The target is a bacterial S23 ribosomal protein, with the sequence: MENQERTTSFFRFEDLRVYGKATDYAAWLCTALREARNEAERQLTGRFCHSACDIGIVIAEGSARNKTQFQHHLKNAKTSIRECMAYTEVAHKIGALTAESRERSRELLMELTRMIGALIISLQRTNPRPAENDADLDDPLDSIETNF

The starting design is a 93-residue helical minibinder: MDLEELMEEHLEAFKPLAEEVLEDEELAEKIGDAESRAEYVTELAMEAFEDLLVWLVNKGEITEEEAEEFLEENEETFAERFERILEYIEENR

Modelled complex:
């Protein structure tokens, strides 16, 4: 295989654009939060940063699994996004995010939600018809939901 | 795997999301005119398709060379076909 630059990563999830966008959000958010003024704020903003990082972590974990499991993990990433939406509002109300940063956080999270939703839809349409199923059918919940 | 068929299926599956994004009044106020919204949706559809291909490479369904060659050969076609989907959406609003 010819390796020019980023066409082959040892950790293949690093080649996914959605993973990169998720980690970019988390990195931006953690620098956008104002330095905490007390322990309560520090714990809140720490949990917020944790939820932001979880978006990419869940995507990375799911990408290594079969189609059904990947779709499930993508739905879980949307759960982390909804948590970040709630934290964005709280962080703004307590003065840890500016109004501009609140709007930016919301925009990035909406973009992530749309891209994840599009990927879930596209995965539903794949027609793999594999000859073997060596670990790609372990989830008892086979239904797939999109929440836009 | 027939990547042209996969691309067509992706474009068709993306129509409801494209409608939802194009009709989003809050997004329309931030992005601006219809051309800019169409570009936003097109980029979103392309990025999602690229990630689908990356994932298929990761699962061994296609090779990296197959995915890269397909994208290079079909990027303009993808945009042209998606533009027709957006025109259809506008005509049926």
């Amino acid at each position: 295989m010819e390796n020019q630059e980023r066409t082959t990563s040892f950790f293949r999830f690093e080649d996914l654009r959605v993973y990169g966008k998720a980690t970019d959000y988390a990195a931006w958010l953690c620098t956008a939060l104002r330095e905490a003024r007390n322990e309560a704020e520090r714990q809140l903003t720490g949990r917020f940063c944790h939820s932001a990082c979880d978006i990419g972590i869940v995507i990375a974990e799911g990408s290594a699994r079969n189609k059904t499991q990947f779709q499930h993990h993508l739905k879980n990433a949307k759960t982390s996004i909804r948590e970040c939406m709630a934290y964005t509002e709280v962080a703004h109300k307590i003065g840890a995010l500016t109004a501009e940063s609140r709007e930016r956080s919301r925009e990035l999270l909406m973009e992530l939600t749309r891209m994840i939703g599009a990927l879930i839809i596209s995965l539903q349409r794949t027609n793999p018809r594999p000859a073997e199923n060596d670990a790609d059918l372990d989830d008892p919940l086979d239904s797939i939901e999109t929440n836009f | 795997m027939d990547l042209e068929e996969l691309m067509e299926e992706h474009l068709e599956a993306f129509k409801p999301l494209a409608e939802e994004v194009l009709e989003d009044e809050e997004l329309a106020e931030k992005i601006g005119d219809a051309e800019s919204r169409a570009e936003y949706v097109t980029e979103l559809a392309m990025e999602a398709f690229e990630d689908l291909l990356v994932w298929l490479v990761n699962k061994g369904e296609i090779t990296e060379e197959e995915a890269e060659e397909f994208l290079e050969e079909n990027e303009e076609t993808f945009a042209e076909r998606f533009e027709r989907i957006l025109e259809y959406i506008e005509e049926n609003r």

The site brings together three target segments, roughly F11 to V18, S63 to F70 and R106 to R129, which the binder meets mainly with helices 1 and 3. All structures and binding effects here are computed from models, not measured. Each candidate makes replacements in the reference, the best binder so far, and is compared with it.

Q: Binder A48, in helix 3, grazes target M115, A118 and L119. Does A48->M compromise recognition of the target?

A: No, predicted recognition is about the same, and the reference stays. Methionine rests against all three residues, while binder E47 loses its salt bridge to target K21. A flexible, nonpolar chain seems to fit here without adding much.

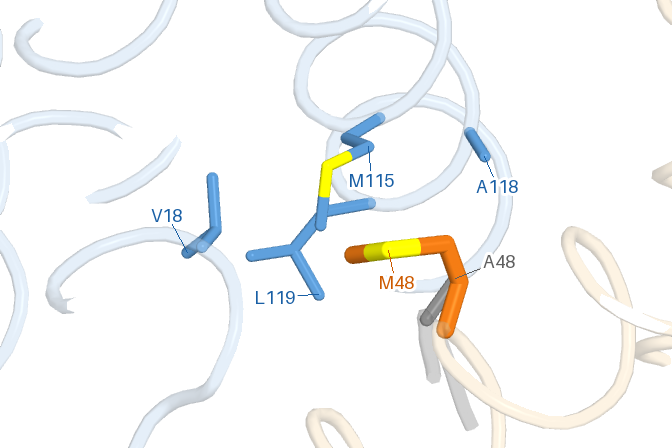
A48->M beside target V18, M115, A118 and L119, with the old side chain gray, the new one orange and target residues blue. Throughout, dashed lines are the polar contacts of just the one model drawn; the description keeps to bonds found in a majority of the models.

Q: In helix 1, binder L6 touches target T126 and A13 touches target I121. In helix 3, D51 hydrogen-bonds to the target backbone at R17 and V18, and W55 lies against target S63, N66, K67, F70 and L123. Will L6->S/A13->E/D51->E/W55->N let the binder engage the target more strongly?

A: No, it is predicted to engage far less strongly, and no reliable complex emerges. Losing the broad tryptophan ring is a plausible cause, but four simultaneous replacements cannot be separated.

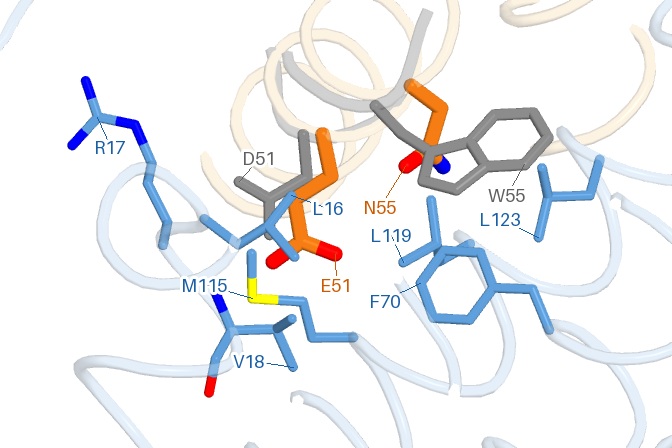
W55->N and D51->E overlaid on the reference pose, near target L16, R17, V18, F70 and L123.

Q: Binder E20, in helix 1, leans on target F148. Could you describe briefly how E20->Q fares against the reference?

A: It fares about equally in the prediction and is not kept. Glutamine hydrogen-bonds to the backbone of target T146, and binder E47 gains a salt bridge to target R17. The charge at position 20 appears to matter little.

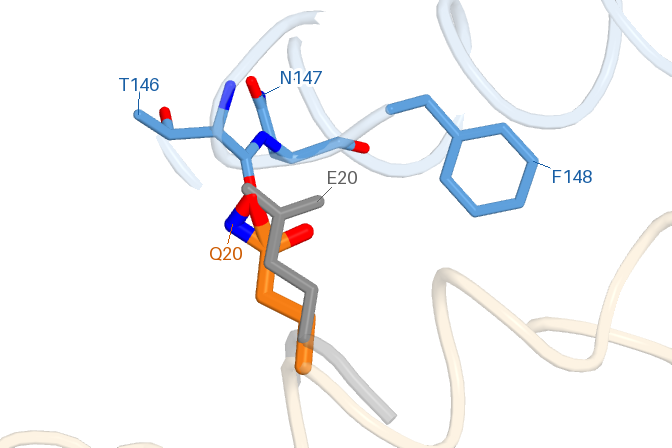
E20->Q beside target T146, N147 and F148.

Q: Binder L17, in helix 1, touches target A118 and F148. In helix 3, E47 pairs with target K21 but sits near the like-charged E111, V54 touches target D15 and L16, and N58 hydrogen-bonds to target R12. Does L17->F/E47->D/V54->I/N58->R compromise recognition?

A: No, predicted recognition improves, and this becomes the reference. F17 covers target R114, G117, A118 and I121, and D47 forms a salt bridge with target R17. I54 extends to target R12, while R58 lies against target R12 and A64. Binder L27 and Y40 also settle against target R114. Fuller packing and less charge repulsion may both help, though no single replacement can be credited.

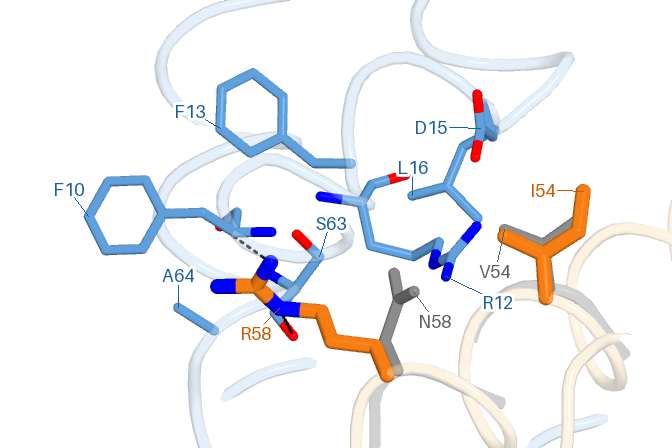
N58->R and V54->I near target R12, D15, L16, S63 and A64.

Q: Binder E9, in helix 1, only brushes target R125. Will E9->G let the binder engage more strongly?

A: No, about as strongly by prediction, so E9 stays. Glycine is just as marginal to R125, and binder R58 gains a hydrogen bond to target S63. The glutamate probably contributes little.

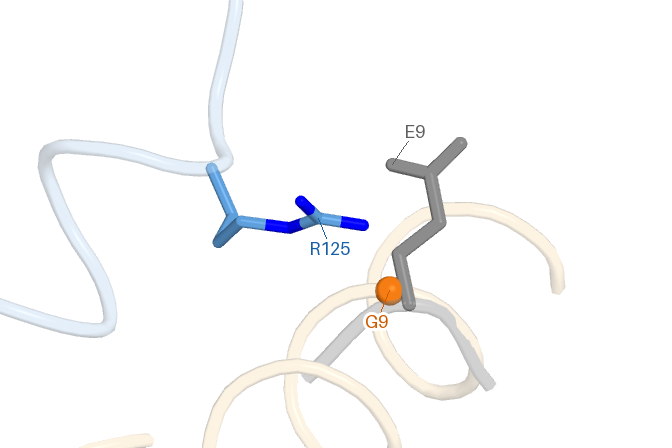
E9->G beside target R125.

Q: In helix 3, binder E50 forms a salt bridge with target R17, D51 holds the target backbone at R17 and V18 and touches L119, and L56 skims target T126. E68, in helix 4, has no lasting contact. How does E50->D/D51->E/L56->Q/E68->M fare?

A: It is predicted to fare far worse. D50 loses the salt bridge, E51 keeps the backbone bonds but leaves target L119, and Q56 and M68 offer little or no contact. Binder L27 also slips off target R114. The altered reach of the two acids may disturb the fit, but neither is tested alone.

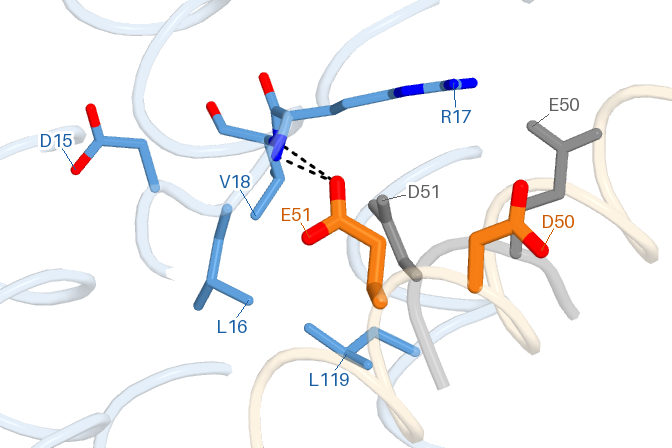
D51->E and E50->D near target D15, L16, R17, V18 and L119.

Q: Binder G32 sits in a loop and makes no steady contact with the target. Does G32->K compromise recognition?

A: No, predicted recognition improves, and K32 joins the reference. Lysine makes no steady contact either, although binder F14 now reaches target I121 and R58 rests on target S63. Direct contacts do not explain the gain; replacing a flexible glycine might steady the binder.

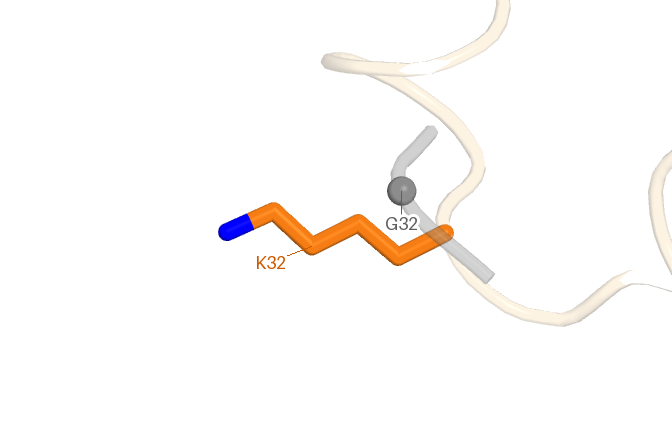
G32->K, with no target residue close enough to draw.

Q: Binder F17, in helix 1, covers target A118 and I121. In helix 3, L44 touches target R114 and M115, A48 touches target A118, and D51 bonds to the target backbone. Will F17->W/L44->V/A48->L/D51->L let the binder engage more strongly?

A: No, far less strongly in the model, which finds no dependable arrangement. Leucine cannot make the side-chain hydrogen bonds of D51, and extra bulk at 17 and 48 may crowd target A118. Their separate effects are unknown.

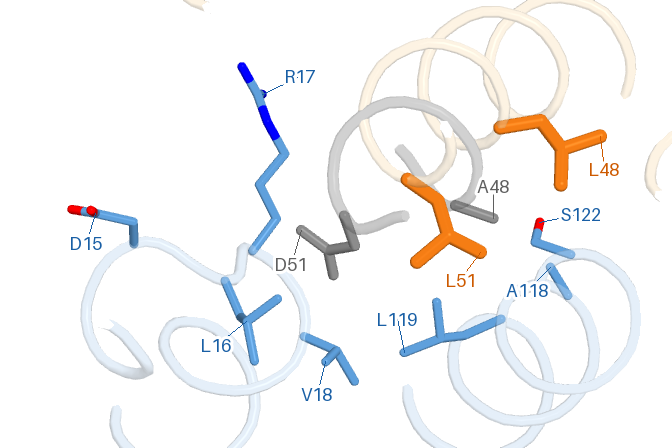
D51->L and A48->L overlaid on the reference pose, near target R17, V18, A118 and L119.

Q: Binder E50, in helix 3, lies along target R17 and pairs with its charge. How does E50->Y fare?

A: About equally, as predicted, leaving the reference unchanged. Tyrosine keeps the contact with R17 without the salt bridge, suggesting that this charge pair is dispensable.

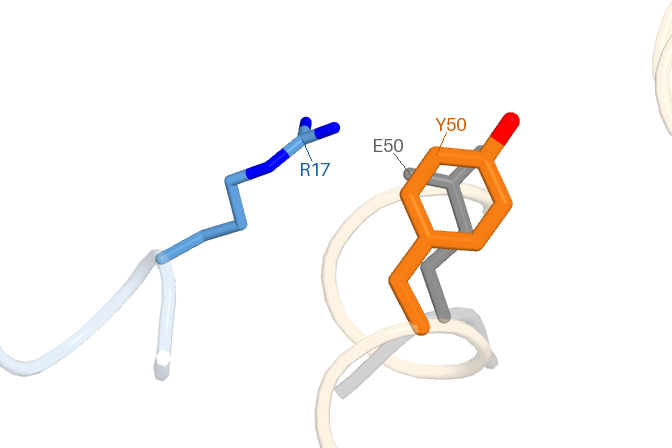
E50->Y beside target R17.

Q: Does E50->Q, at that same salt bridge to target R17, compromise recognition?

A: No, computed recognition is essentially unaffected, and E50 is retained. Glutamine lies against R17 and hydrogen-bonds to it. A side chain long enough to reach the arginine seems sufficient, charged or not.

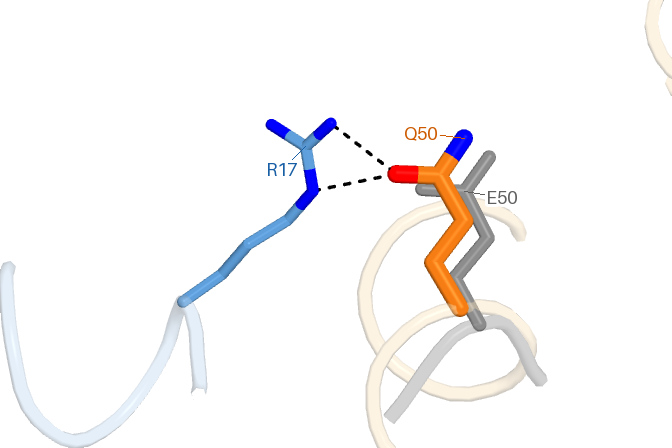
E50->Q beside target R17.

Q: Binder F14, in helix 1, touches target A118 and I121, and E26, in helix 2, pairs with target R106. R58, in helix 3, meets target F11, S63 and A64, while loop residue E61 grazes target R129. Will F14->N/E26->Y/R58->W/E61->R let the binder engage more strongly?

A: No, predicted engagement is far weaker, with no trustworthy placement. The candidate removes a nonpolar contact and an acid from a salt bridge, and puts positive charge near target R129. Any of these could contribute.

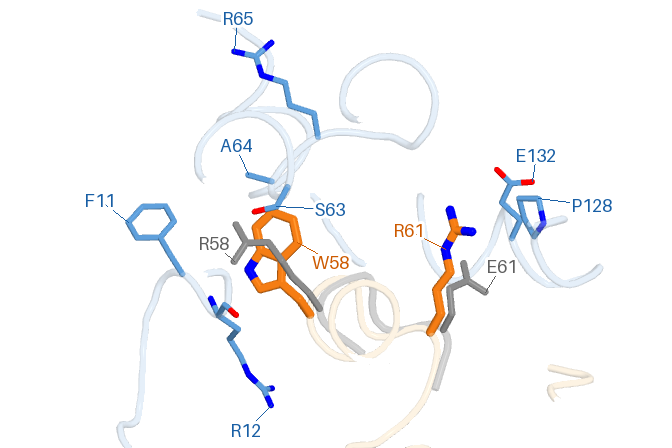
R58->W and E61->R overlaid on the reference pose, near target F11, R12, S63, A64 and R65.

Q: Binder E9 brushes target R125, L44 touches target R114 and M115, I54 touches target D15 and L16, and R58 hydrogen-bonds to the target backbone at S63. How does E9->Y/L44->V/I54->N/R58->F compare with the reference?

A: It is predicted to fare worse. Y9 gains contact with target R125, but V44 loses R114, N54 hardly reaches D15 and L16, and F58 shifts to target R12 and L16 without the backbone bond. The losses along helix 3 probably outweigh the gains.

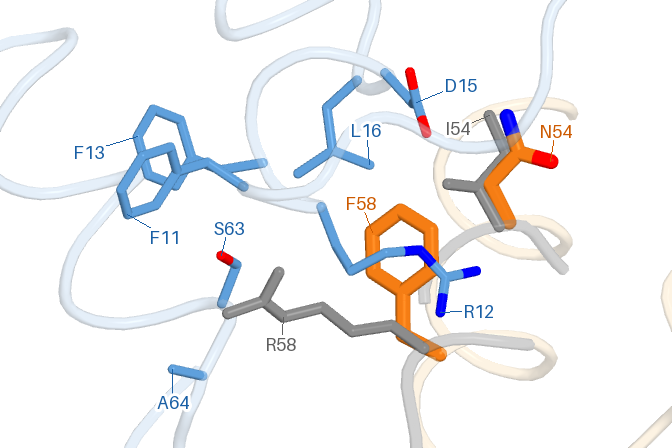
R58->F and I54->N near target F11, R12, D15, L16 and S63.

Q: Binder L44, in helix 3, nestles against target R114 and M115. Does L44->H compromise recognition?

A: Yes, predicted recognition is severely compromised. Histidine still touches both residues, but binder L27 loses target R114 and K30 loses its packing against target E107. A polar ring probably suits the methionine and the arginine's nonpolar stem less well than leucine does.

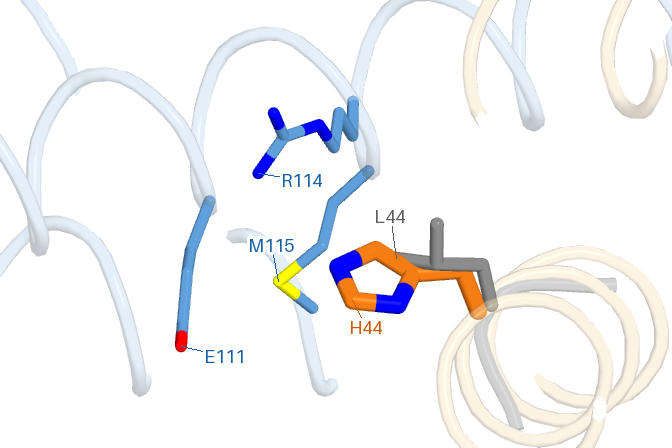
L44->H beside target E111, R114 and M115.

Q: Binder Y40, in helix 3, both rests on target R114 and hydrogen-bonds to it. Will Y40->S let the binder engage more strongly?

A: No, far less strongly by prediction, and the model cannot place the binder reliably. Serine keeps a hydroxyl but presumably lacks the reach and ring surface to hold R114.

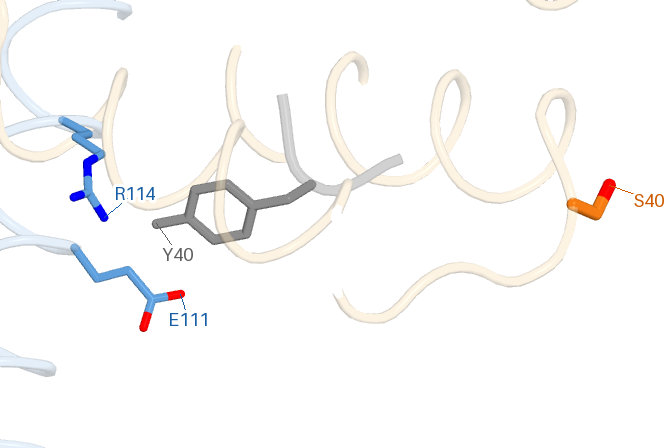
Y40->S overlaid on the reference pose, beside target E111 and R114.

Q: Binder M1, at the chain's start, skims target N127 and P128, and V21, in helix 1, skims target R114. L44 touches target R114 and M115, and E50 pairs with target R17. Could you say how M1->E/V21->F/L44->A/E50->F fares?

A: Far worse in the prediction, with no convincing complex. Since position 50 tolerates tyrosine, the shrinkage at 44 is a likelier suspect than F50, though the other replacements may contribute.

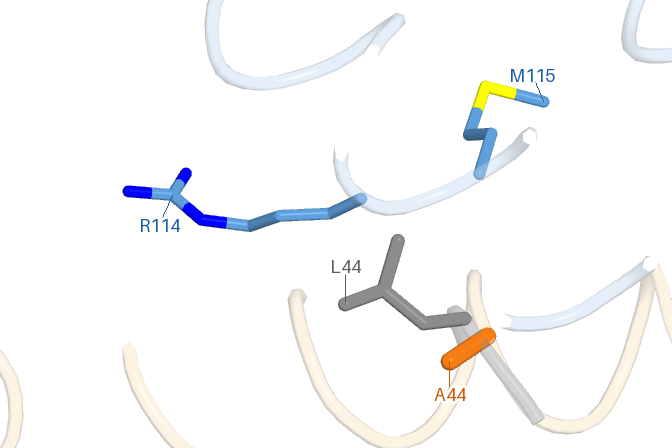
L44->A overlaid on the reference pose, beside target R114 and M115.

Q: Binder F14 lies against target A118 and I121. Does F14->N on its own compromise recognition?

A: Yes, predicted recognition falls sharply, and no reliable binding mode remains. A small polar amide is probably a poor cover for this nonpolar patch. This replacement could alone account for the decline of the earlier candidate containing it.

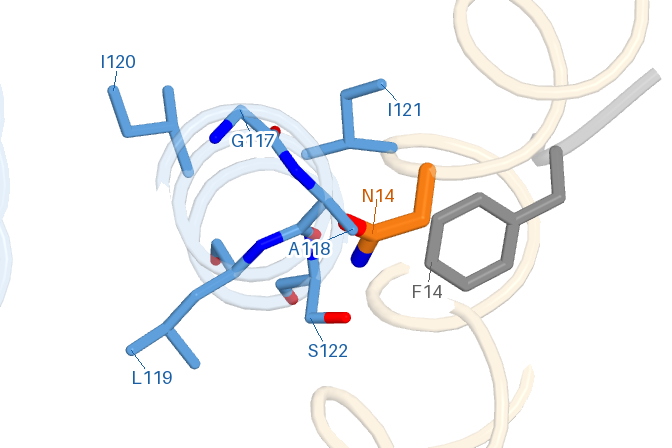
F14->N overlaid on the reference pose, beside the target stretch G117 to S122.

Q: Binder A48, in helix 3, sits against target A118. Will A48->H let the binder engage more strongly?

A: No, it is expected to engage far less strongly, and its placement is uncertain. Methionine is tolerated here in the starting design, so size alone is an unlikely explanation. A rigid, polar ring may be unable to adapt to this nonpolar space.

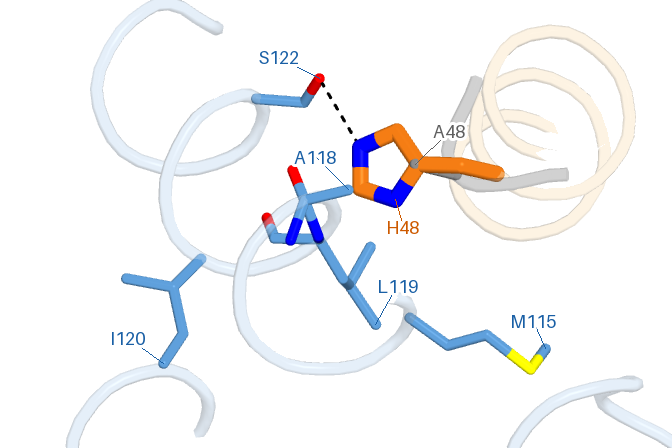
A48->H near target M115, A118, L119 and S122.

The best design overall carries L17->F/G32->K/E47->D/V54->I/N58->R and is predicted to bind better than the start, with a confidently modelled interface: MDLEELMEEHLEAFKPFAEEVLEDEELAEKIKDAESRAEYVTELAMDAFEDLLIWLVRKGEITEEEAEEFLEENEETFAERFERILEYIEENR

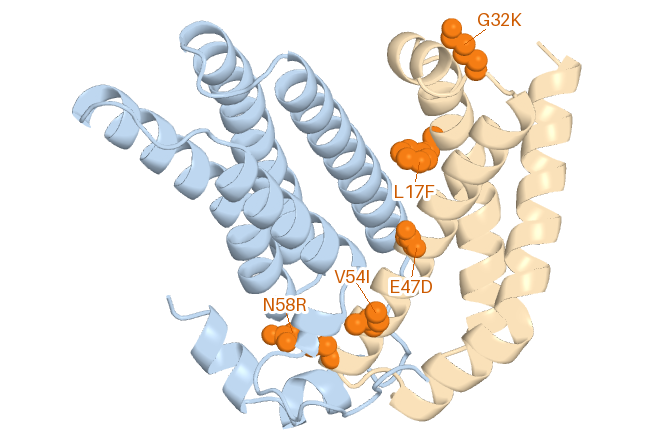
The final complex, with the target pale blue, the binder pale orange and side chains that differ from the start as orange spheres.

The predictions favor nonpolar cover for the target helix bearing R114, M115, A118 and I121. Single replacements make the clearest case for binder F14 against A118 and I121, Y40 holding R114 with its ring and hydroxyl, and L44 against R114 and M115. Position 48 takes alanine or flexible methionine, and lysine is preferred to glycine at loop position 32.

The favored design also has F17 over target A118 and I121, D47 pairing with target R17, D51 bonding to the target backbone, and I54, W55 and R58 spanning the neighboring target segments. These are only varied in groups, so their individual importance is less certain. Positions 9, 20 and 50 accept some change with little predicted effect. The predictions argue against small polar side chains at 14 or 40 and histidine at 44 or 48, and suggest caution over shrinking L44 or replacing D51.